# Replacements in an antibody Fv against a HicA family toxin

The target is a type II toxin-antitoxin system HicA family toxin from Pseudomonadota: MYNIQKKRKGKQKCLPYGYNTWQGGAVKQSEFRRWLESQGVDVTNGTNHLKLRYHDKRSVMPRHPGDEIKDTLRKAILKQLGLN

The starting Fv, numbered sequentially along each chain: VH: EVQLVESGGGLVQPGGSLRLSCAASGFTLSNYDMNWVRQAPGKGLEWVGEIVVSAASYTTHYAESVKGRFTISRDDSKNSLYLQMNSLKTEDTAVYYCAREPVDPKVTGDPNADYAPWGQGTTVTVSS VL: DIVMTQTPLSLSVTPGQPASISCKSSQSLLAALGVNLLNWVLQKPGQSPQRLIYEASNRFSGVPDRFSGSGSGTDFTLKISRVEAEDVGVYYCMQDMGPYTFGQGTKLEIK

A model of the two together, with the target as the first chain:
Amino acid sequence: MYNIQKKRKGKQKCLPYGYNTWQGGAVKQSEFRRWLESQGVDVTNGTNHLKLRYHDKRSVMPRHPGDEIKDTLRKAILKQLGLN
Amino acid sequence: EVQLVESGGGLVQPGGSLRLSCAASGFTLSNYDMNWVRQAPGKGLEWVGEIVVSAASYTTHYAESVKGRFTISRDDSKNSLYLQMNSLKTEDTAVYYCAREPVDPKVTGDPNADYAPWGQGTTVTVSS
Amino acid sequence: DIVMTQTPLSLSVTPGQPASISCKSSQSLLAALGVNLLNWVLQKPGQSPQRLIYEASNRFSGVPDRFSGSGSGTDFTLKISRVEAEDVGVYYCMQDMGPYTFGQGTKLEIK
């Protein structure tokens, strides 16, 4: 079940299913990671970044759980993994 | 000292099986993604597959040329990685290497985590 | 599969002179964060491979600074500013944007 926490500004919360309708804001890396893992994405450590694997597709994301993942970055990662 | 040592290679007939081992020392194998890579005589490098560490489990991925015939596993109590090779073909003849993916030392607390070591290789010959 | 094409396939260099190896991928290797998922690997004669460069331009620990990588997207270059006798071997580019694939290799020799 999809829930968008409505925000006029600031951060968006974790978006389970239907994330493509997400409007503005950022999400914590830890929330985005948890969602990616729930979709079957393998998340492993790299030298500078977390490595993301989904089927034959790969991407990277910031390593620190407290970092904000801006909307443009989140969309780029999802596009590279084929989850958009 | 970080080391990887492959063993278990040998001569086998087409259709046969072999199990390769990769013994790790100087680091905890279960903290790292690992690869198998092979090199046919006089040829370049070819990726065989990987075993990756995810939050809940390990997953494996394989090159199309070996999918369904080869299986990567590991035994954490022996700090060892394995490659089970079934239904071997002559084109599987190669030196087989295990290789460790590097990780940021700050994540593991291991100052050598950012090394990407390879073993010395073990030779598999598939011939009638 | 992402096809990796290296040029030249063989290179003969006078000691102390520069060398340059090109690698082209059939698909972009540019991932999120502006990171190019391209590695360089060296196999010296009679030895196991060793990684030299990750993310197109980052040297692994212990790799001399005469080695440098550059490029983005589909076109990448490895340069050795001053070739030494110990640099002989076969150089491979390798991508990890998908299931790993290697270039054909470039054999570097001293003349």
């Amino acid at each position: 079940m999809y829930n968008i926490q409505k925000k006029r500004k600031g951060k968006q919360k974790c978006l389970p299913y239907g994330y493509n309708t997400w409007q503005g804001g950022a999400v914590k890396q830890s929330e985005f990671r948890r969602w990616l893992e729930s979709q079957g994405v393998d998340v492993t450590n790299g030298t500078n970044h977390l490595k993301l694997r989904y089927h034959d597709k790969r991407s990277v994301m910031p390593r620190h759980p407290g970092d904000e993942i801006k909307d443009t970055l989140r969309k780029a990662i999802l596009k590279q993994l084929g989850l958009n | 000292e970080v080391q990887l040592v492959e063993s278990g290679g040998g001569l086998v007939q087409p259709g046969g099986s072999l199990r390769l081992s990769c013994a790790a020392s100087g680091f905890t194998l279960s903290n790292y993604d690992m690869n198998w890579v092979r090199q046919a005589p006089g040829k370049g490098l070819e990726w065989v597959g990987e075993i990756v560490v995810s939050a809940a489990s390990y997953t494996t991925h394989y090159a199309e040329s070996v999918k369904g015939r080869f299986t990567i596993s590991r035994d954490d109590s022996k700090n060892s990685l394995y490659l089970q090779m079934n239904s071997l073909k002559t084109e599987d003849t190669a030196v087989y290497y295990c290789a460790r993916e590097p990780v940021d030392p700050k994540v593991t607390g291991d100052p050598n985590a950012d090394y990407a070591p390879w073993g010395q290789g073990t030779t598999v010959t598939v011939s009638s | 599969d992402i096809v990796m094409t290296q040029t030249p396939l063989s290179l003969s260099v006078t000691p102390g002179q520069p060398a340059s190896i090109s690698c082209k991928s059939s698909q972009s290797l540019l991932a999120a964060l502006g990171v190019n998922l391209l590695n360089w690997v060296l196999q010296k004669p009679g030895q196991s491979p060793q990684r030299l460069i990750y993310e197109a331009s980052n040297r692994f620990s212990g790799v001399p600074d005469r080695f440098s990588g550059s490029g983005s997207g589909t076109d990448f270059t490895l340069k050795i500013s001053r070739v030494e006798a110990e640099d002989v071997g076969v150089y491979y580019c390798m991508q990890d944007m998908g299931p790993y694939t290697f270039g054909q290799g470039t054999k570097l020799e001293i003349k």

All structures and binding outcomes here are computed predictions, and none comes from an experiment.

## Round 1: heavy-chain Val53 to Leu

What does replacing heavy-chain Val53 with Leu do at a CDR-H2 position that only grazes target Val43 and Thr44?

Computed binding stays about level. Leu makes the same faint contacts, which suggests that the extra carbon finds little to rest against. The starting sequence remains the best design so far.

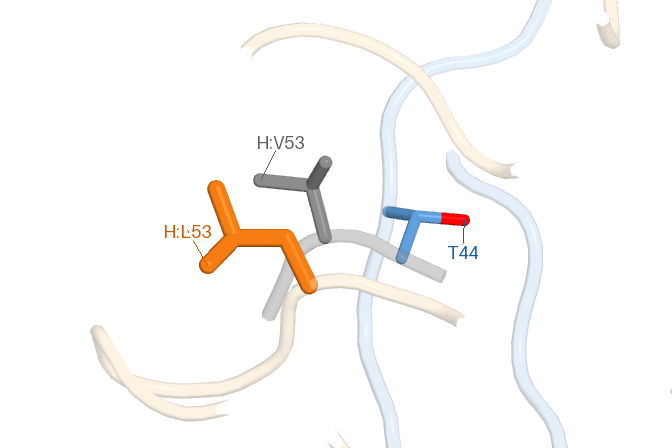
Heavy-chain Val53 to Leu is shown beside target Thr44, with the old side chain gray, the new one orange and the target blue. Dashes in these pictures mark polar contacts in a single prediction; the text follows the consensus of the predictions, so the two can differ.

## Round 2: heavy-chain Asp104 to Ala and light-chain Ala32 to Leu

Heavy-chain Asp104 in CDR-H3 forms a salt bridge with target Arg63, rests on Thr47 and shares a backbone hydrogen bond with Gly46. Light-chain Ala32 in CDR-L1 hydrogen-bonds through its backbone to target Gln80. What if they become Ala and Leu, respectively?

Computed binding goes down sharply, and neither replacement is kept. Ala104 retains only a faint touch on target Thr47. Leu32 lies against target Leu73, Ala76, Ile77 and Gln80, while light-chain Leu30 and Pro99 lose contacts with target Gln80 and Asp56, respectively. The missing salt bridge or crowding at the target helix could be responsible, but this round cannot separate them.

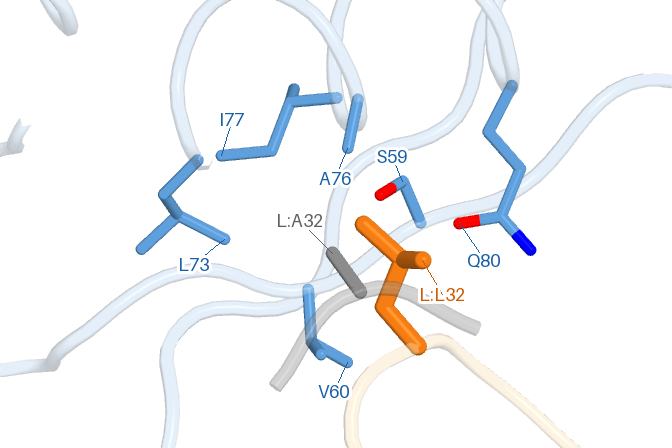
Light-chain Ala32 to Leu is shown with target Leu73, Ala76, Ile77 and Gln80.

## Round 3: light-chain Leu30 to Phe

Light-chain Leu30 in CDR-L1 makes a backbone hydrogen bond to target Gln80. How does Phe fare in its place?

There is little change in computed binding, so Leu stays. The bond persists, as expected of a main-chain contact. Elsewhere, heavy-chain Asp33 gains a salt bridge to target Lys51 without evident benefit.

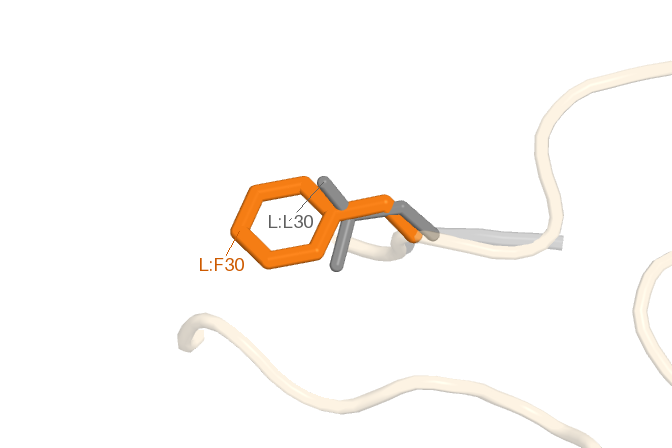
Light-chain Leu30 to Phe is shown, with no target residue near enough to draw.

## Round 4: light-chain Ala32 to Leu

What happens when light-chain Ala32, with its backbone bond to target Gln80, becomes Leu on its own?

Computed binding goes down steeply, and Ala is retained. The prediction yields no reliable arrangement of the complex, so new contacts cannot be assigned. This replacement alone is enough for a large loss, probably because the space beside the target helix suits a small side chain. The separate cost of heavy-chain Asp104 to Ala remains unknown.

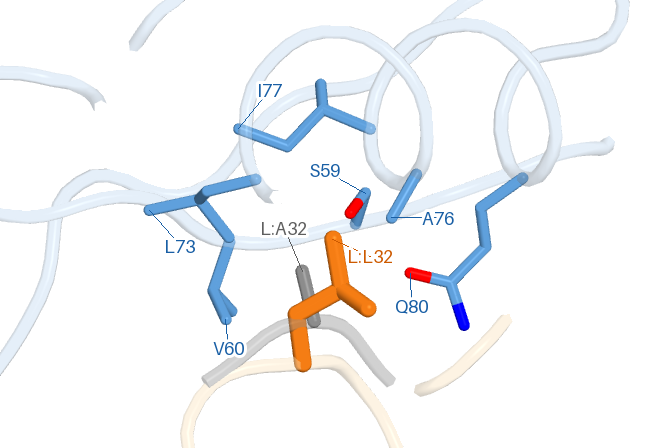
Light-chain Ala32 to Leu is drawn with target Ser59, Val60, Leu73, Ala76, Ile77 and Gln80.

## Round 5: light-chain Leu30 to Tyr

How does Tyr, a ring carrying a hydroxyl, compare with light-chain Leu30, whose backbone bonds to target Gln80?

Computed binding holds about steady, and Tyr is not adopted. The bond survives, and light-chain Asp96 adds a backbone hydrogen bond to target Arg58. Leu, Phe and Tyr behave alike, suggesting that this side chain contributes little to the interface.

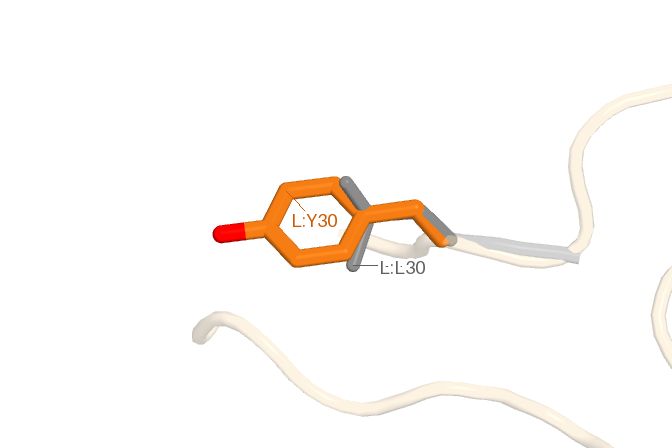
Light-chain Leu30 to Tyr appears with no target residue close enough to include.

## Round 6: heavy-chain Val52 to Arg and light-chain Met97 to Trp

Heavy-chain Val52 in CDR-H2 sits against target Asp42, Thr44 and Arg53, while light-chain Met97 in CDR-L3 brushes target Arg58 and Gln80. What follows when the first becomes Arg and the second Trp?

The pair sends computed binding down and is dropped. Arg52 forms a salt bridge with target Asp42 and a hydrogen bond with Thr44, but approaches the like charge of Arg53. Trp97 lies against target Arg58 and Gln80, its backbone bonding to Arg58. Heavy-chain Asp33 and Thr59 lose their hydrogen bonds to the target. Repulsion and displaced neighbors may outweigh the gains, though neither replacement can be singled out.

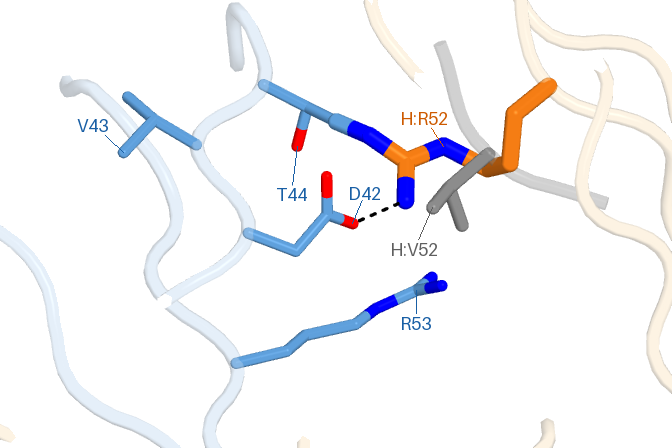
Heavy-chain Val52 to Arg is shown with target Asp42, Val43, Thr44 and Arg53.

## Round 7: light-chain Glu55 to His

Light-chain Glu55 in CDR-L2 hydrogen-bonds to Asn48 and His49 in a target loop. What is the effect of His here?

Computed binding goes down, so Glu remains. The new side chain loses those bonds and only skims target His49. Light-chain Asp96 and Met97 gain polar contacts with target Arg58, but not enough to compensate. The flexible carboxylate of Glu probably meets the loop's hydrogen-bond donors better than a rigid ring can.

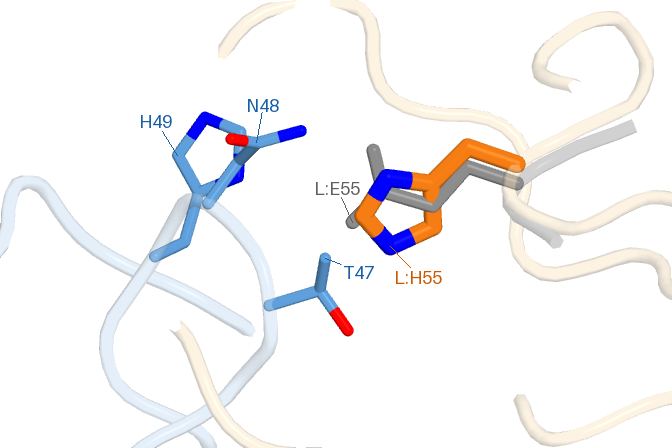
Light-chain Glu55 to His is drawn beside target Thr47, Asn48 and His49.

## Round 8: heavy-chain Ala55 to Lys

Heavy-chain Ala55 in CDR-H2 is just within reach of target Glu37 and Val43. What does a long, positively charged Lys do there?

Computed binding is essentially unchanged, and Ala stays. Lys makes no lasting target contact despite the nearby acid, perhaps because it remains mobile in solvent. The salt bridge between heavy-chain Asp33 and target Lys51 appears again.

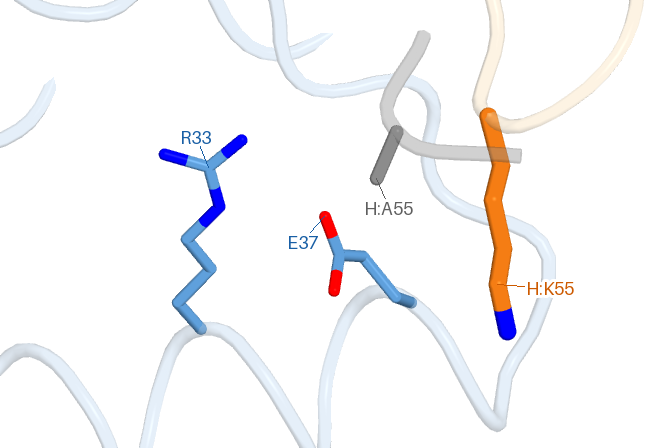
Heavy-chain Ala55 to Lys is shown with target Arg33 and Glu37.

## Round 9: light-chain Met97 to Gln

Light-chain Met97 has only glancing contact with target Arg58 and Gln80. How does the similarly sized but polar Gln fare?

With Gln, computed binding goes down, and Met is kept. The glancing contacts remain, but neighboring light-chain Gly98 loses its backbone hydrogen bond to target Arg58. Met may therefore help mainly by supporting the shape of CDR-L3.

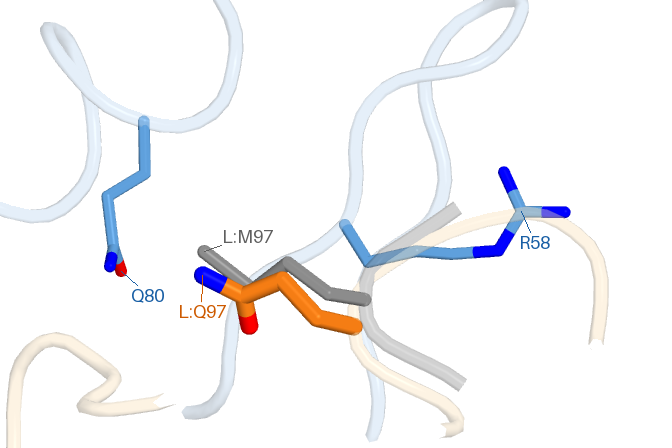
Light-chain Met97 to Gln appears with target Arg58 and Gln80.

## Round 10: light-chain Ala31 to Thr

What comes of putting Thr in place of light-chain Ala31, a CDR-L1 residue that scarcely reaches target Val60 and Gln80?

Computed binding goes up, making this the best design so far. Thr settles against Ser59 and Val60 on a target strand, and light-chain Asp96 gains a salt bridge with target Arg58. The small branched side chain seems to fill space that Ala leaves open.

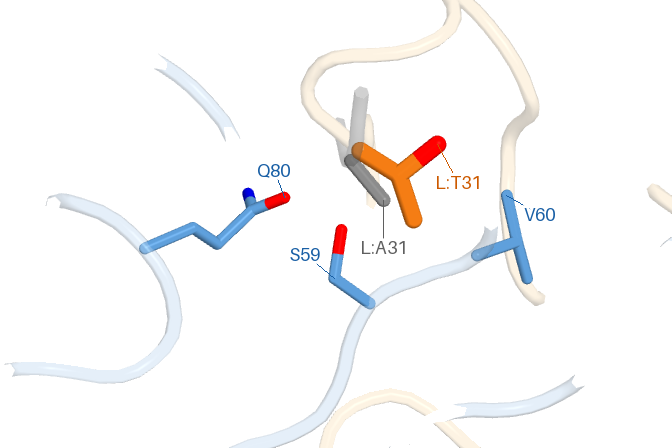
Light-chain Ala31 to Thr is shown with target Ser59, Val60 and Gln80.

## Round 11: heavy-chain Glu101 to Gln

Heavy-chain Glu101 in CDR-H3 forms a salt bridge with target Lys51. What happens when Gln keeps the shape but removes the charge?

Computed binding hardly moves, and Glu is retained. Gln only brushes target Lys51, which now pairs with light-chain Asp96. That alternative partner may explain why the charge can be spared.

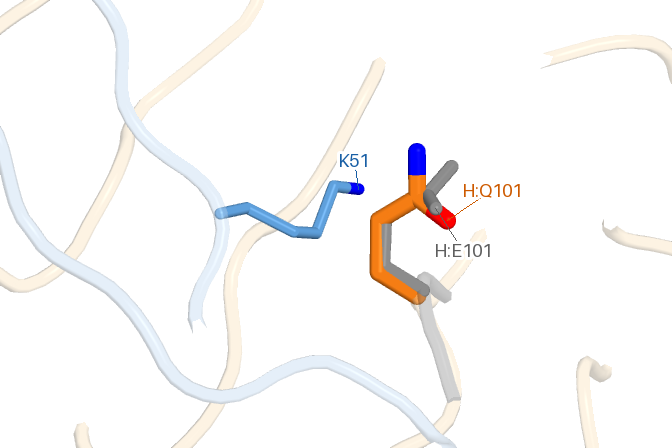
Heavy-chain Glu101 to Gln is drawn beside target Lys51.

## Round 12: heavy-chain Val52 to Leu and light-chain Gly98 to Ser

In the best design so far, heavy-chain Val52 rests on target Arg53, and the backbone of light-chain Gly98 in CDR-L3 bonds to target Arg58. What if they become Leu and Ser, respectively?

Together they take computed binding up, and both are carried forward. Leu spans target Asp42, Thr44 and Arg53, and heavy-chain Ala56 also meets target Asp42. Ser loses the backbone bond and just grazes target Asp56 and Arg58. Broader coverage of the target's strands by Leu is a plausible reason, but the two contributions cannot be separated.

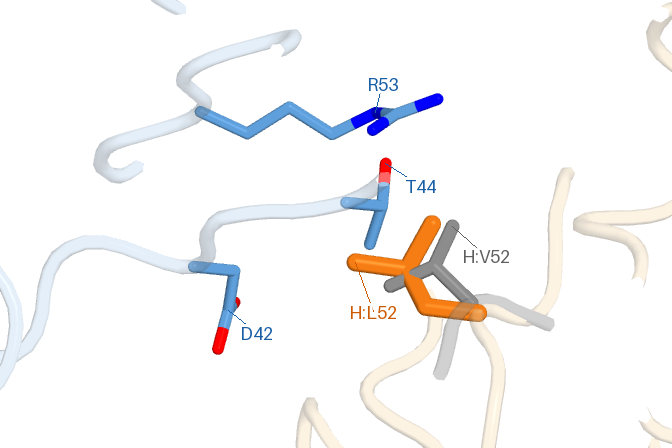
Heavy-chain Val52 to Leu is shown with target Asp42, Thr44 and Arg53.

## Round 13: light-chain Tyr100 to Arg

Light-chain Tyr100 in CDR-L3 now makes only slight contact with target Arg58. How does the design respond to Arg in its place?

Computed binding goes up, and Arg100 joins the best design so far. Its only notable relation to the target is proximity to the like charge of Arg58, which would normally be unfavorable. The contacts do not explain this gain.

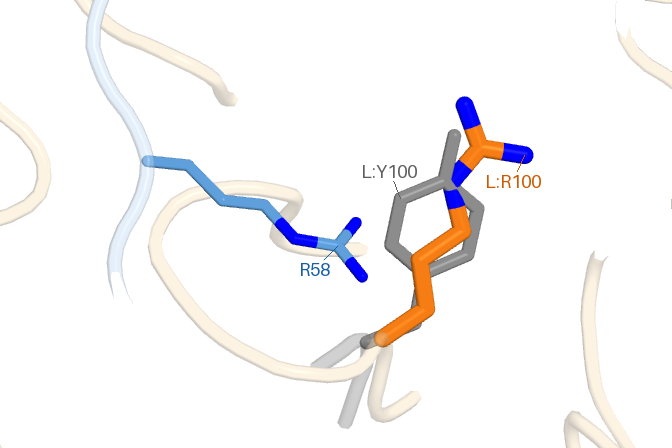
Light-chain Tyr100 to Arg appears beside target Arg58.

## Round 14: light-chain Thr31 to Ile

Light-chain Thr31 lies against target Val60. What does the larger, nonpolar Ile do in its place?

Ile brings computed binding down, so Thr stays. Ile contacts target Ser59, Val60 and Gln80, but light-chain Leu30 loses its backbone bond to target Gln80, and light-chain Ala32 parts from target Ala76 and Ile77. Since Thr outperforms both Ala and Ile, an intermediate size may fill this space without pushing CDR-L1 off the helix.

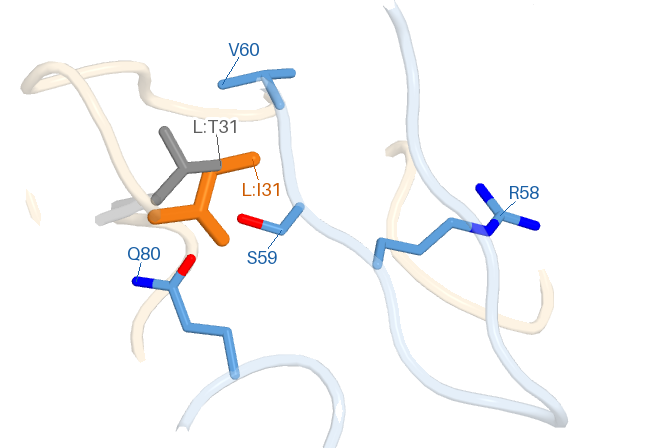
Light-chain Thr31 to Ile is shown with target Arg58, Ser59, Val60 and Gln80.

## Round 15: light-chain Val35 to Tyr

What is the result when light-chain Val35, which sits against target His49 and Val60 from CDR-L1, becomes Tyr?

Computed binding goes down, and the replacement is set aside. Tyr meets target Asn48 and His49 but gives up Val60, and light-chain Leu33 loses contact with target His49. Farther away, heavy-chain Pro102 meets target Thr47, and light-chain Arg100 is no longer close to target Arg58. The ring probably disrupts a snug nonpolar cluster.

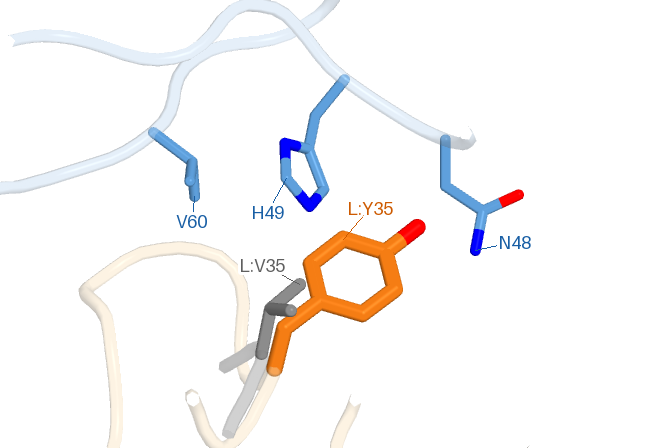
Light-chain Val35 to Tyr is drawn with target Asn48, His49 and Val60.

## Round 16: heavy-chain Asp33 to Glu

Heavy-chain Asp33 in CDR-H1 rests on and hydrogen-bonds to target Thr44, and forms a salt bridge with target Lys51. What does lengthening it to Glu do?

Computed binding remains much the same, so Asp is kept. Glu preserves these contacts and adds a salt bridge to target Arg53, while light-chain Ser98 gains a backbone bond to target Arg58. Heavy-chain Glu50, Leu52 and Thr59 each lose some packing, so the gains and losses may cancel.

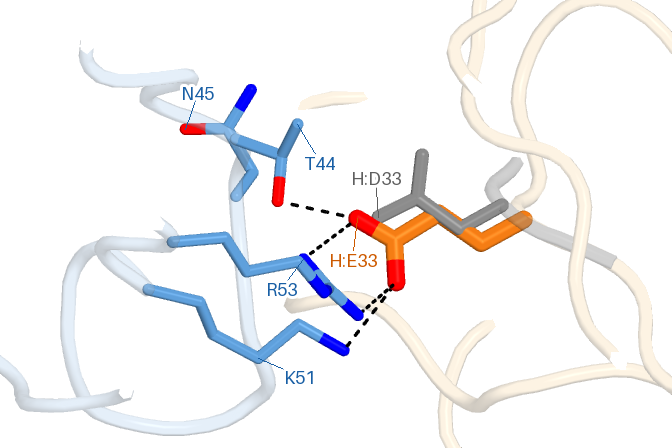
Heavy-chain Asp33 to Glu is shown with target Thr44, Asn45, Lys51 and Arg53.

## Round 17: heavy-chain Asp33 to Leu

What if heavy-chain Asp33, with its polar links to target Thr44 and Lys51, becomes nonpolar Leu instead?

No clear shift in computed binding follows, and Asp again stays. Leu rests on target Thr44 without the hydrogen bond or salt bridge. Heavy-chain Leu52 leaves that threonine, and light-chain Arg100 nears target Lys51. With Asp, Glu and Leu performing alike, the polar bonds here may only just repay the cost of shedding water.

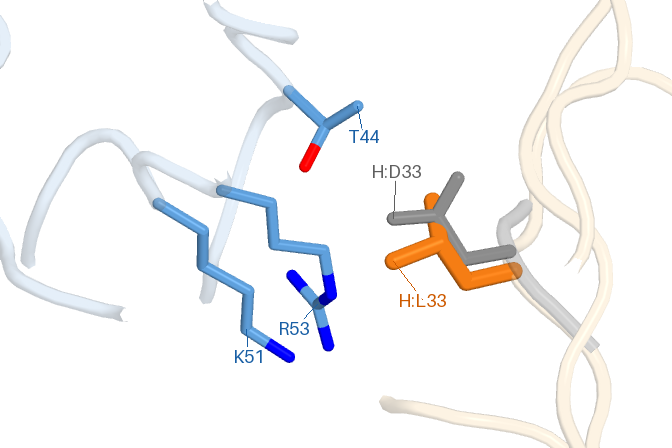
Heavy-chain Asp33 to Leu appears with target Thr44, Lys51 and Arg53.

## Round 18: heavy-chain Leu52 to Lys

Heavy-chain Leu52 covers target Asp42, Thr44 and Arg53. How does Lys compare?

Computed binding goes down, leaving Leu in place. Lys stays against target Thr44 but sets its charge near target Lys51 and Arg53, and heavy-chain Glu50 loses its packing against that arginine. Repulsion and reduced coverage are the likely causes, consistent with the earlier pair that placed Arg here.

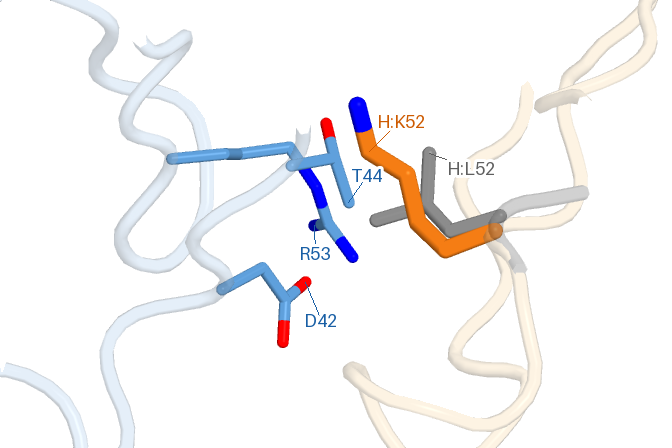
Heavy-chain Leu52 to Lys is shown with target Asp42, Thr44 and Arg53.

## The best design overall

The design from round 13 ranks highest, with computed binding far above that of the start. It carries heavy-chain Val52 to Leu and light-chain Ala31 to Thr, Gly98 to Ser and Tyr100 to Arg.

Its sequence is: VH: EVQLVESGGGLVQPGGSLRLSCAASGFTLSNYDMNWVRQAPGKGLEWVGEILVSAASYTTHYAESVKGRFTISRDDSKNSLYLQMNSLKTEDTAVYYCAREPVDPKVTGDPNADYAPWGQGTTVTVSS VL: DIVMTQTPLSLSVTPGQPASISCKSSQSLLTALGVNLLNWVLQKPGQSPQRLIYEASNRFSGVPDRFSGSGSGTDFTLKISRVEAEDVGVYYCMQDMSPRTFGQGTKLEIK

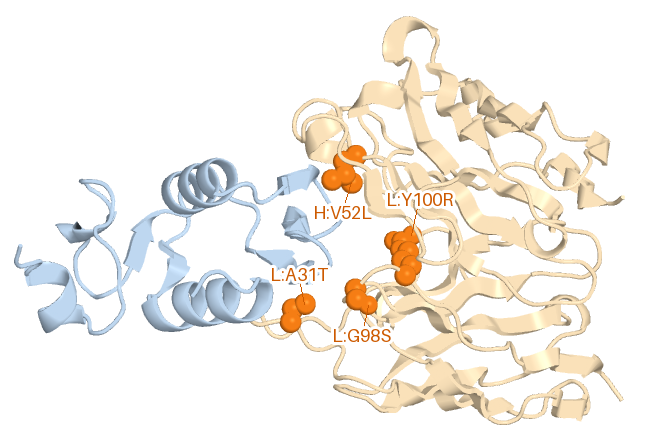
The whole complex is shown with the target pale blue, the binder pale orange and side chains that differ from the start as orange spheres.

## What does this target want from a binder?

The predictions favor a closely fitted CDR-L1. Light-chain Leu33 lies among target His49, Val60, Met61, Pro62 and Leu73, and its light-chain neighbors do best when compact: Thr at 31, Ala at 32 and Val at 35. Larger replacements for these three lower computed binding, most severely at 32.

Acidic side chains meet much of the target's polar surface. Light-chain Glu55 is favored over His beside target Asn48 and His49. In the modelled complex, heavy-chain Glu50 and light-chain Asp96 pair with target Arg53 and Arg58, and heavy-chain Asp104 pairs with target Arg63, although no round tests these acids individually.

At heavy-chain 52, the predictions favor an aliphatic side chain such as Leu, adopted together with light-chain Ser98, and argue against positive charge near target Lys51 and Arg53. That caution is local, since Arg is favored at light-chain 100. Met is preferred to Gln at light-chain 97 despite making little direct contact.

Light-chain 30 and heavy-chain 33, 53, 55 and 101 tolerate the replacements tried. Across the interface, the predictions give little reward for new contacts that come at the expense of those made by neighboring residues.